Biochemist: The target is a DUF6287 domain-containing protein from Streptococcus canis, possibly just one domain of it: MDLESIKQGNFSSISGTWRRARDGSTLVFDNQGLTDQSLELSISIVDGNVIGSLKQNDSMTGGSIVVFLPAGVSHPYATNEAPDKSDQTKERIWSGNGIAYDDSDFYYKVGN

The starting binder is a nanobody, numbered sequentially rather than by an antibody scheme: EVQLVESGGGLVQAGGSLRLSCVASGITYDSLLMAWYRQPPGNERDWVATIFGDIANIADSVKGRFTVSRDNAKNTLYLQMNSLEPEDTATYYCWDFKHKIWGQGTLVTVSS

Computed backbone of the complex, before any changes:
């Protein structure tokens, strides 16, 4: 996972299918971003972190925050009270709107 | 030291409107990722809205009724609440992800 390339709009380092356990949903990336045309992903740099907004294209409300996490990197907003409970030895993509970071909320790359 | 102070809560009739404010003090307002949560009586805090950069995400339960905005010149986060329902009764909190702090909360009571 190459955060500098993602900041510049190049998603090649995360190309493929990512799945989370909570609901079995997937995110599929190519080098240009999400392949699902019903989804809109917007990338921002927030306090030095690569943070995204993910929502349905036809929605004026709703959505989630997305955080791109290289292997060995903890969720930047985790606290002692709400720790990052994911497998931090792996690359992950977190999606949510709360302050809880349970492993089931993290996307892991499938097939690799 | 950073502090968040919510205001604008009160008693309102169903169908009414309120605008909540969250004023950040003790810092230059440089936090790009902030949120509104609410805690109904006897329940856990629920996510209401998140703002990051120019992007806002609103919970499905309040979409079309609530909007989140901010005024960087005043270091203030707003929650505009329209078409209020008794189920919106809660203490409303703002959260600053960068500084990992809550405000003290402001009580909203919606009577039928």
């Amino acid at each position: 996972m190459d955060l500098e390339s993602i900041k510049q709009g190049n998603f090649s380092s995360i190309s493929g299918t990512w799945r989370r356990a909570r609901d079995g949903s997937t995110l599929v990336f190519d080098n240009q971003g999400l392949t699902d045309q019903s989804l809109e992903l917007s990338i921002s740099i927030v306090d030095g972190n690569v943070i995204g907004s993910l929502k349905q294209n036809d929605s004026m409300t709703g959505g989630s925050i997305v955080v791109f996490l290289p292997a060995g990197v903890s969720h930047p907003y985790a606290t002692n009270e709400a720790p990052d409970k994911s497998d931090q030895t792996k690359e992950r993509i977190w999606s949510g709107n709360g302050i809880a970071y349970d492993d089931s909320d993290f996307y892991y790359k499938v097939g690799n | 030291e950073v502090q968040l102070v919510e205001s604008g809560g009160g008693l309102v009739q169903a169908g009414g409107s309120l605008r909540l404010s969250c004023v950040a003090s003790g810092i230059t307002y440089d936090s790009l990722l902030m949120a509104w949560y609410r805690q109904p009586p006897g329940n856990e805090r629920d996510w209401v809205a998140t703002i990051f950069g120019d992007i806002a995400n609103i919970a499905d339960s309040v979409k079309g009724r609530f909007t989140v905005s901010r005024d960087n010149a005043k270091n203030t986060l707003y929650l505009q609440m329209n078409s209020l329902e008794p189920e919106d009764t809660a203490t409303y909190y703002c959260w600053d992800f960068k500084h990992k702090i809550w405000g003290q909360g402001t009580l909203v009571t919606v009577s039928s």

Where does it sit?

Structural biologist: Across target strands carrying Val46, Ser53 and Ile65, and loops carrying Asp47, Thr61 to Gly63, Pro76 to Thr79 and Asn97 to Ile99. All structures and binding effects here are computed, not measured. Each design is compared with its parent, the best design so far.

Biochemist: What do the binder substitutions T50D, N57Y and F97V do?

Structural biologist: Computed binding goes down sharply. In the parent, Thr50 rests on target Ile65, Asn57 hydrogen-bonds to target Ser53, and Phe97 meets target Tyr77. The variant cannot be placed reliably, so its contacts offer no explanation.

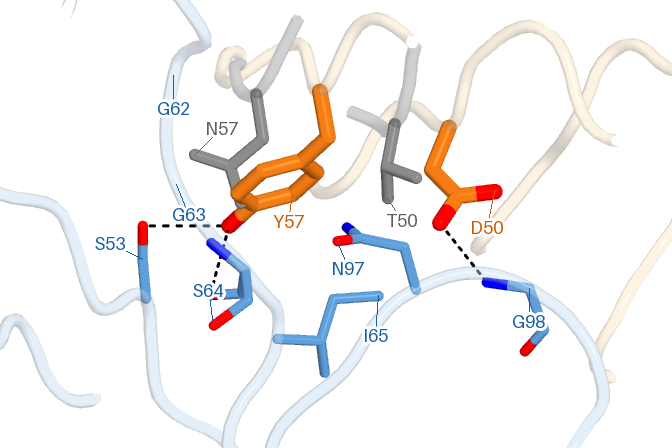
N57Y and T50D near target Ser53 and Ile65, with old side chains gray, new ones orange and target residues blue. These views use one predicted model apiece and draw its polar contacts as dashes; the text counts only contacts that most of the models share.

Biochemist: What about F52L?

Structural biologist: It is a better predicted binder and becomes the parent. Phenylalanine touches target Gly52, Ser53 and Ile65; leucine keeps Ile65 and reaches Val46, plausibly a better hydrophobic match. Binder Tyr37 moves its hydrogen bond from the backbone of target Asn97 to that of Ile99, while binder Thr50 and Asn57 gain bonds to the target backbone at Asn97 and Gly63, respectively.

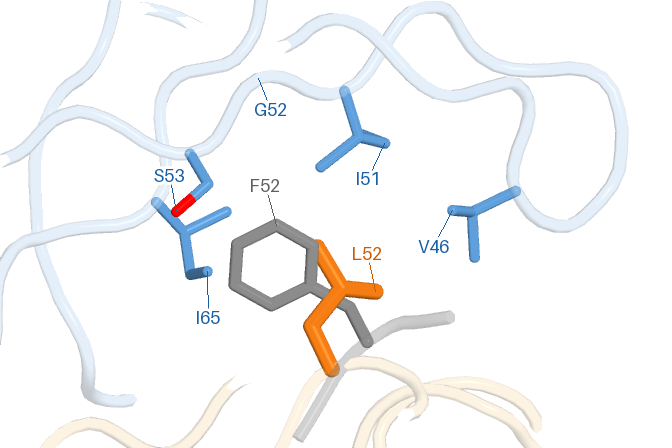
F52L beside target Val46, Ser53 and Ile65.

Biochemist: And L32D, L33F and I55F?

Structural biologist: That design comes out ahead in the prediction and is carried forward. Binder Phe55 extends beyond isoleucine's contact with target Ser53 to Lys55, Gly63, Ser64 and Ile65. Binder Phe33 keeps leucine's partners, target Ile65 and Tyr77, while Asp32 gives up target Val46. The broad ring at 55 may supply the gain, but it isn't tested alone.

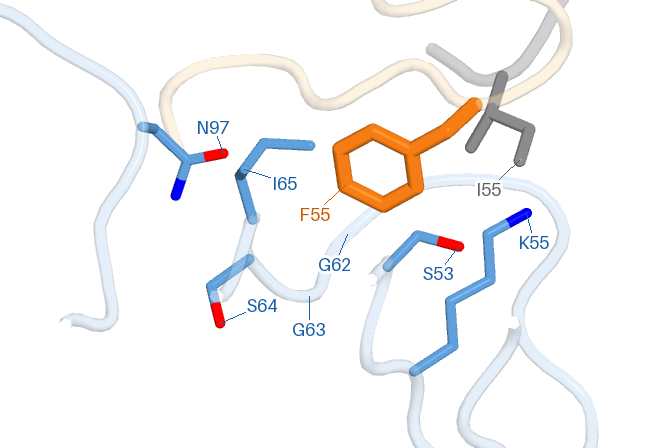
I55F with target Ser53, Lys55 and Gly63 to Ile65.

Biochemist: How do L52I, F55L and F97M fare?

Structural biologist: They make a much poorer predicted binder. Ile52 adds target Ile51, but Leu55 reaches only target Ser42 and Ser53, and Met97 keeps target Tyr77 while losing Gly98 and Ile99. The hydrogen bonds gained with F52L also disappear.

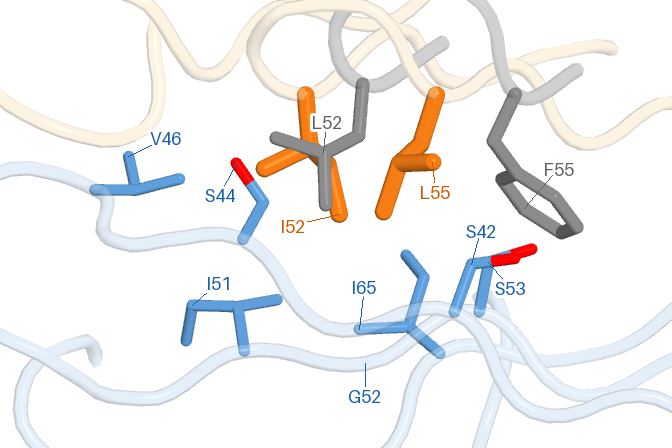
F55L and L52I among target Ser42, Ile51, Ser53 and Ile65.

Biochemist: What does T50N do alone?

Structural biologist: It is expected to reduce affinity greatly. Threonine packs against target Asn97 and bonds to its backbone; asparagine still bonds to that residue, but loses the packing and the backbone link. Binder Tyr37 and Phe55 rearrange their contacts too, suggesting that threonine's compact, branched shape helps seat its neighbours.

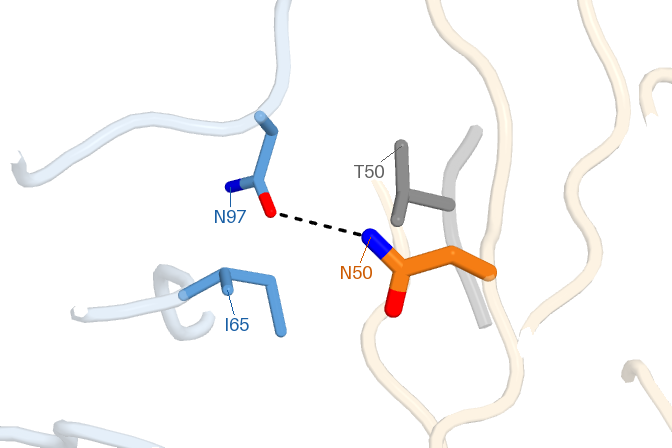
T50N beside target Ile65 and Asn97.

Biochemist: What happens with D30I, G53L and A56I?

Structural biologist: Computed binding goes up, making this the parent. Binder Leu53 lies against target Val46, adding hydrophobic contact where glycine has no side chain. Neither new isoleucine touches the target steadily, so leucine is the likeliest contributor, though not an isolated one.

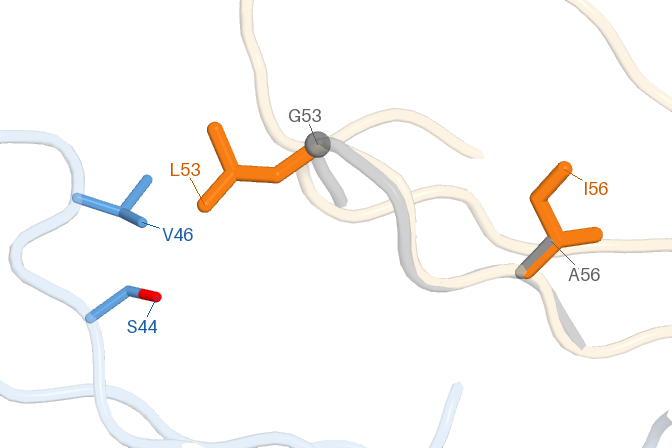
G53L and A56I, with target Ser44 and Val46.

Biochemist: And T50L, F55L and F97Y?

Structural biologist: Together they are expected to hurt. Binder Leu50 adds target Ile65 but cannot make threonine's side-chain hydrogen bond, and Leu55 retains only target Ser53. Binder Tyr97 bonds to the backbone of target Asn97, apparently without compensating.

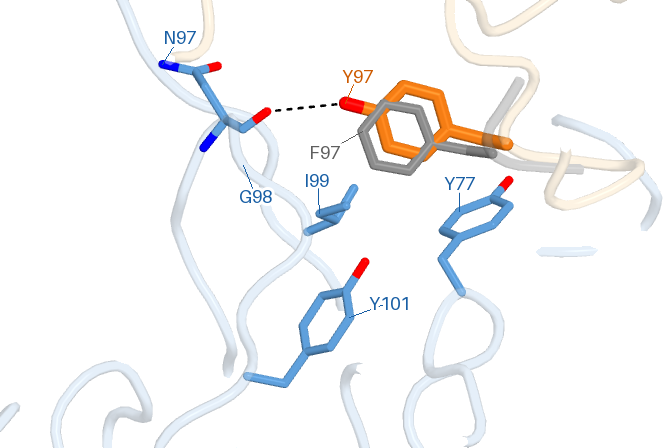
F97Y near target Tyr77, Asn97 and Ile99.

Biochemist: What about F55T, N57R and K100Y?

Structural biologist: The design comes out far behind in the prediction. Thr55 only grazes target Ser53. Arg57 bonds to that serine but loses asparagine's hydrogen bonds to target Gly62, Gly63 and Asn97. Tyr100 keeps lysine's bond to the backbone of target Pro76 and drops the one to Ala78.

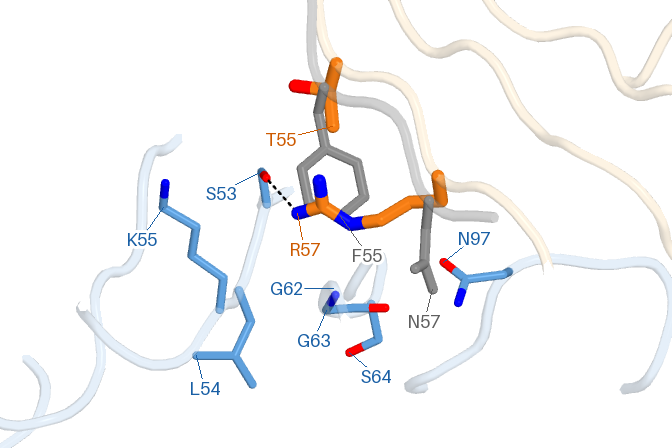
N57R and F55T near target Ser53, Gly62, Gly63 and Asn97.

Biochemist: How does K100R compare?

Structural biologist: It is a poorer predicted binder. Arginine preserves the charge and the bonds to the target backbone at Pro76 and Ala78, but no longer lies against target Tyr77. Lysine's slimmer chain may fit that ring better.

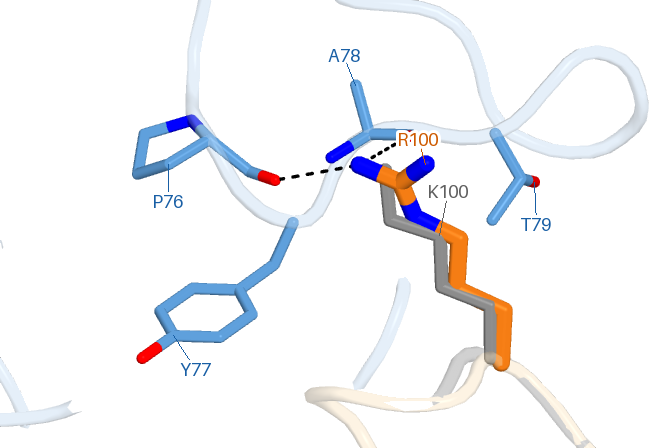
K100R beside target Pro76 to Thr79.

Biochemist: What comes of D32N, T50I and N57D?

Structural biologist: Computed binding goes down steeply. Binder position 32 stays marginal. Ile50 still touches target Asn97 but lacks the hydroxyl to bond to its backbone, and Asp57 loses the bond to target Gly62. Binder Tyr37 also loses its bond to target Ile99, so the polar network seems weakened.

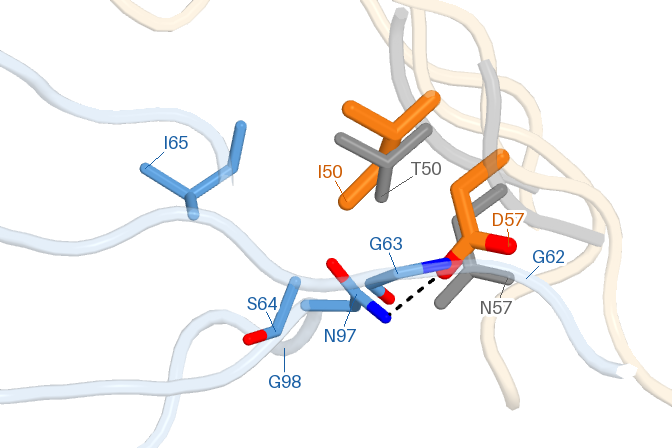
N57D and T50I with target Gly62, Gly63 and Asn97.

Biochemist: And D32F, F33L and F97G?

Structural biologist: They are expected to hurt badly. The parent's Phe33 and Phe97 both meet target Tyr77, so removing both rings may dismantle a hydrophobic cluster. Without a dependable model of this complex, that remains conjecture.

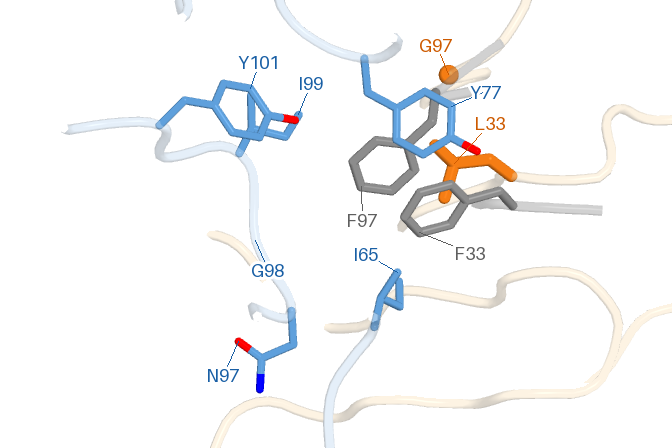
F97G and F33L near target Ile65, Tyr77 and Ile99.

Biochemist: What do F33Y, L52F and L53F give?

Structural biologist: Computed binding is essentially unchanged, and the parent stays. Tyr33 keeps target Ile65 and Tyr77, Phe53 keeps target Val46, and Phe52 adds target Ser44 and Ile51. Unlike in the starting binder, Phe52 also reaches target Val46, so covering that valine may matter more than which side chain does it.

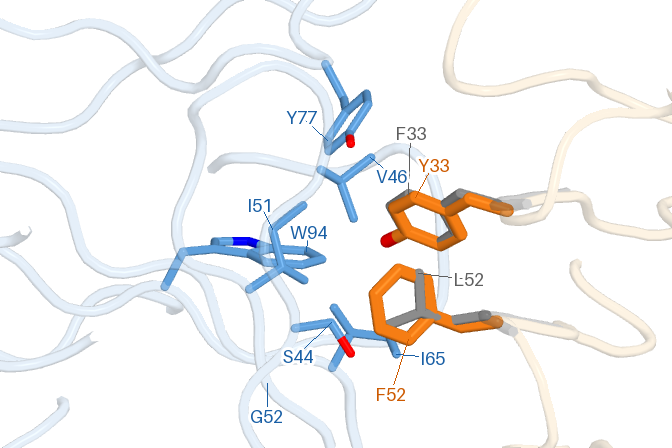
L52F and F33Y among target Val46, Ile51, Ile65 and Tyr77.

Biochemist: How about F33Y, F55L and I56R?

Structural biologist: This combination is expected to reduce affinity. Binder Tyr33 again keeps its partners, and Arg56 merely brushes target Gly62. Leu55 only skims target Ser53, Ser64 and Ile65, making the lost ring the likeliest cause.

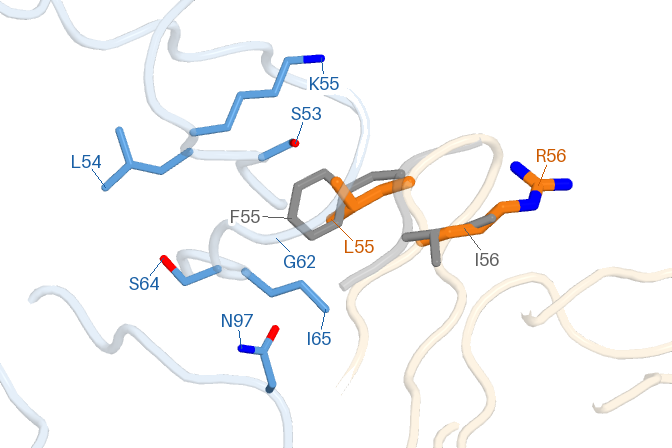
F55L and I56R near target Ser53, Gly62, Ser64 and Ile65.

Biochemist: What does K98S change?

Structural biologist: It comes out level in the prediction and isn't kept. A hydrogen bond replaces the salt bridge to target Asp47, suggesting that the positive charge is dispensable.

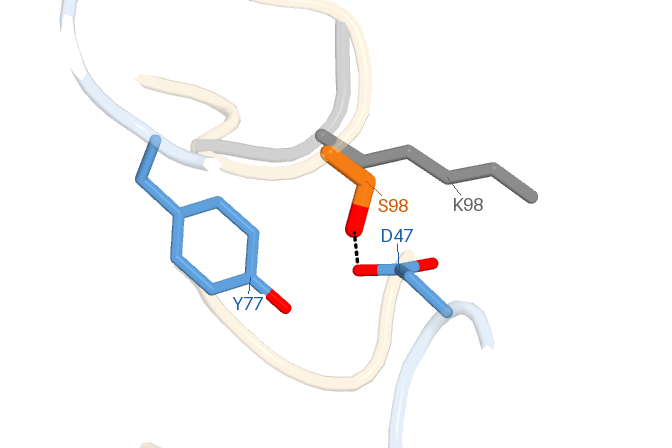
K98S with target Asp47 and Tyr77.

Biochemist: And T50S, L53T and N57S?

Structural biologist: Computed binding goes down. Ser50 keeps the bond to the backbone of target Asn97 without threonine's packing, Thr53 lets go of target Val46, and Ser57 loses target Gly62. These smaller side chains probably fill the interface less well.

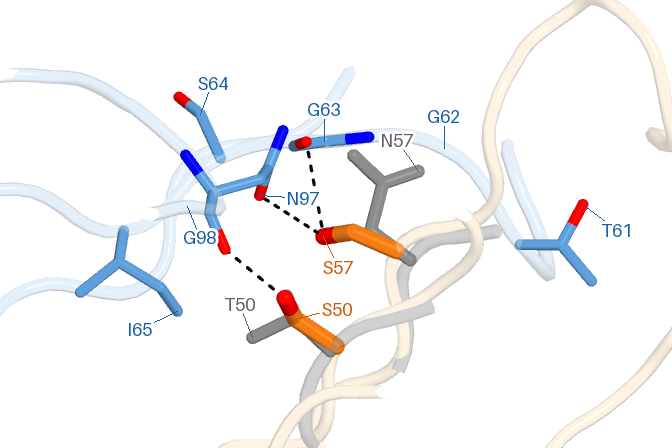
N57S and T50S beside target Gly62, Gly63 and Asn97.

Biochemist: Where do F33Y, L53W and F97Y land?

Structural biologist: They come out behind in the prediction. Binder Tyr33 holds its contacts, but Trp53, despite its size, hardly reaches target Ile45 and Val46. Tyr97 trades contact with target Gly98 for a bond to the backbone of target Asn97. Either change could be responsible.

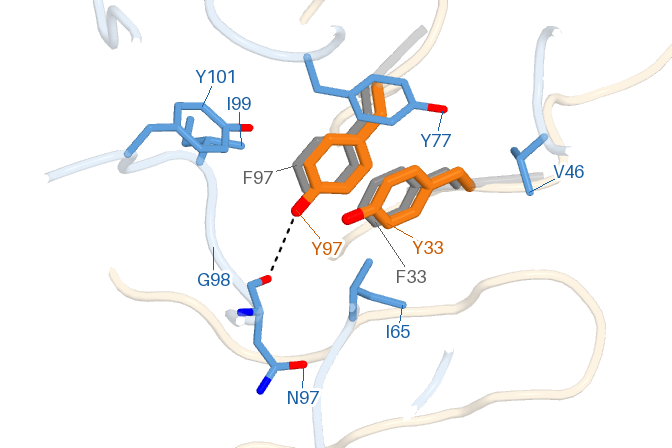
F97Y and F33Y among target Ile65, Tyr77 and Asn97 to Ile99.

Biochemist: What about T50F, F55V and K98Q?

Structural biologist: That is a far poorer predicted binder. Phe50 leaves target Asn97 for Ser64 and Ile65, Val55 scarcely meets target Ser53, and Gln98 hydrogen-bonds to target Asp47 in place of the salt bridge. The whole binder shifts, perhaps to accommodate the ring at 50, and its Leu53 loses target Val46.

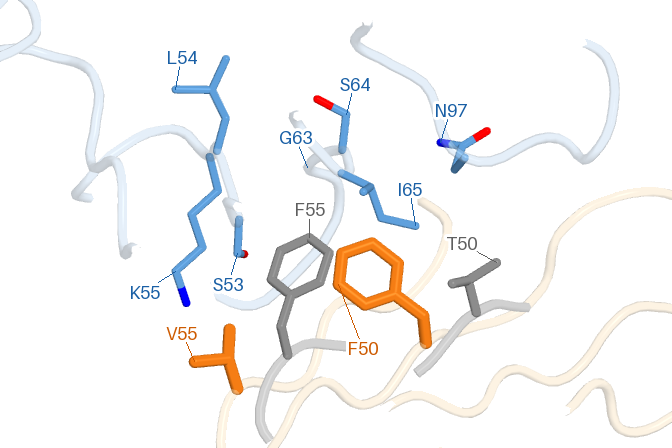
F55V and T50F near target Ser53, Ser64, Ile65 and Asn97.

Biochemist: How do F55S, I56L and I58Y do?

Structural biologist: They are expected to reduce affinity. Binder positions 56 and 58 make no lasting contact before or after. Ser55 hydrogen-bonds to target Ser53, which seems a poor exchange for the ring's broad packing.

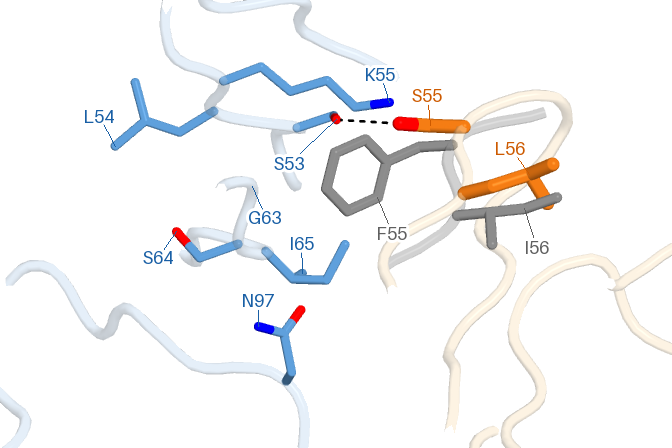
F55S and I56L with target Ser53 and Gly63 to Ile65.

Biochemist: And F33R, F55S and I58Y?

Structural biologist: Computed binding goes down a long way. No trustworthy arrangement emerges, but besides removing the ring at 55, this puts a charge where binder Phe33 meets target Ile65 and Tyr77, probably a costly place to bury one.

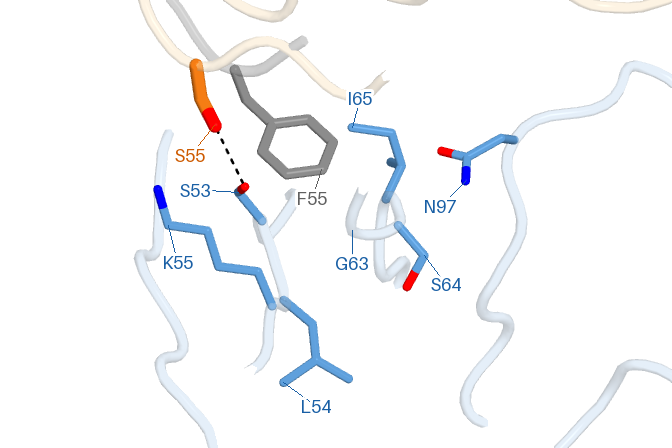
F55S near target Ser53, Ser64 and Ile65.

Biochemist: Which design is best overall?

Structural biologist: The one combining F52L, then L32D, L33F and I55F, then D30I, G53L and A56I. It is a far better predicted binder than the start, with a confidently modelled interface: EVQLVESGGGLVQAGGSLRLSCVASGITYISDFMAWYRQPPGNERDWVATILLDFINIADSVKGRFTVSRDNAKNTLYLQMNSLEPEDTATYYCWDFKHKIWGQGTLVTVSS

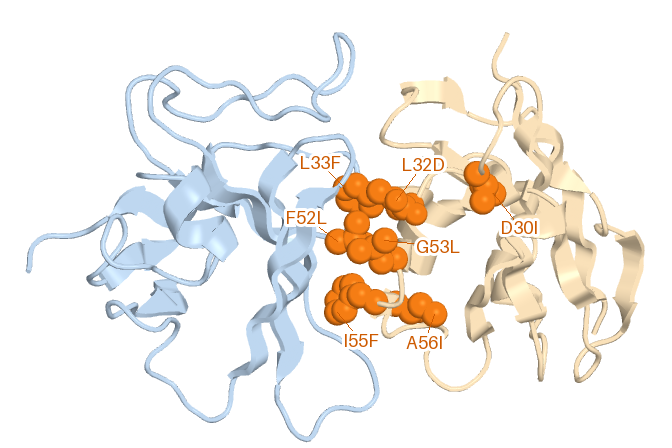
The final complex, target pale blue and binder pale orange, with side chains that differ from the start as orange spheres.

Biochemist: So what does this target want from a binder?

Structural biologist: The predictions favor hydrophobic cover for target Val46, Ile65, Tyr77 and Ile99. On the binder, that means leucines at 52 and 53, with phenylalanines tolerated in one combination, an aromatic ring at 33, and phenylalanine at 55 and 97. Binder Trp95 and Trp102 also cover target Ile99.

They also favor hydrogen bonds to the target's loop backbones, from binder Tyr37, Thr50, Asn57 and Lys100. Even the modest substitutions T50N and K100R are each expected to hurt, whereas binder position 98 accepts serine.

They disfavor smaller side chains at binder position 55, a charge at 33, and replacing Asn57 or Phe97, although those lessons come from combined substitutions and are less certain for any one position.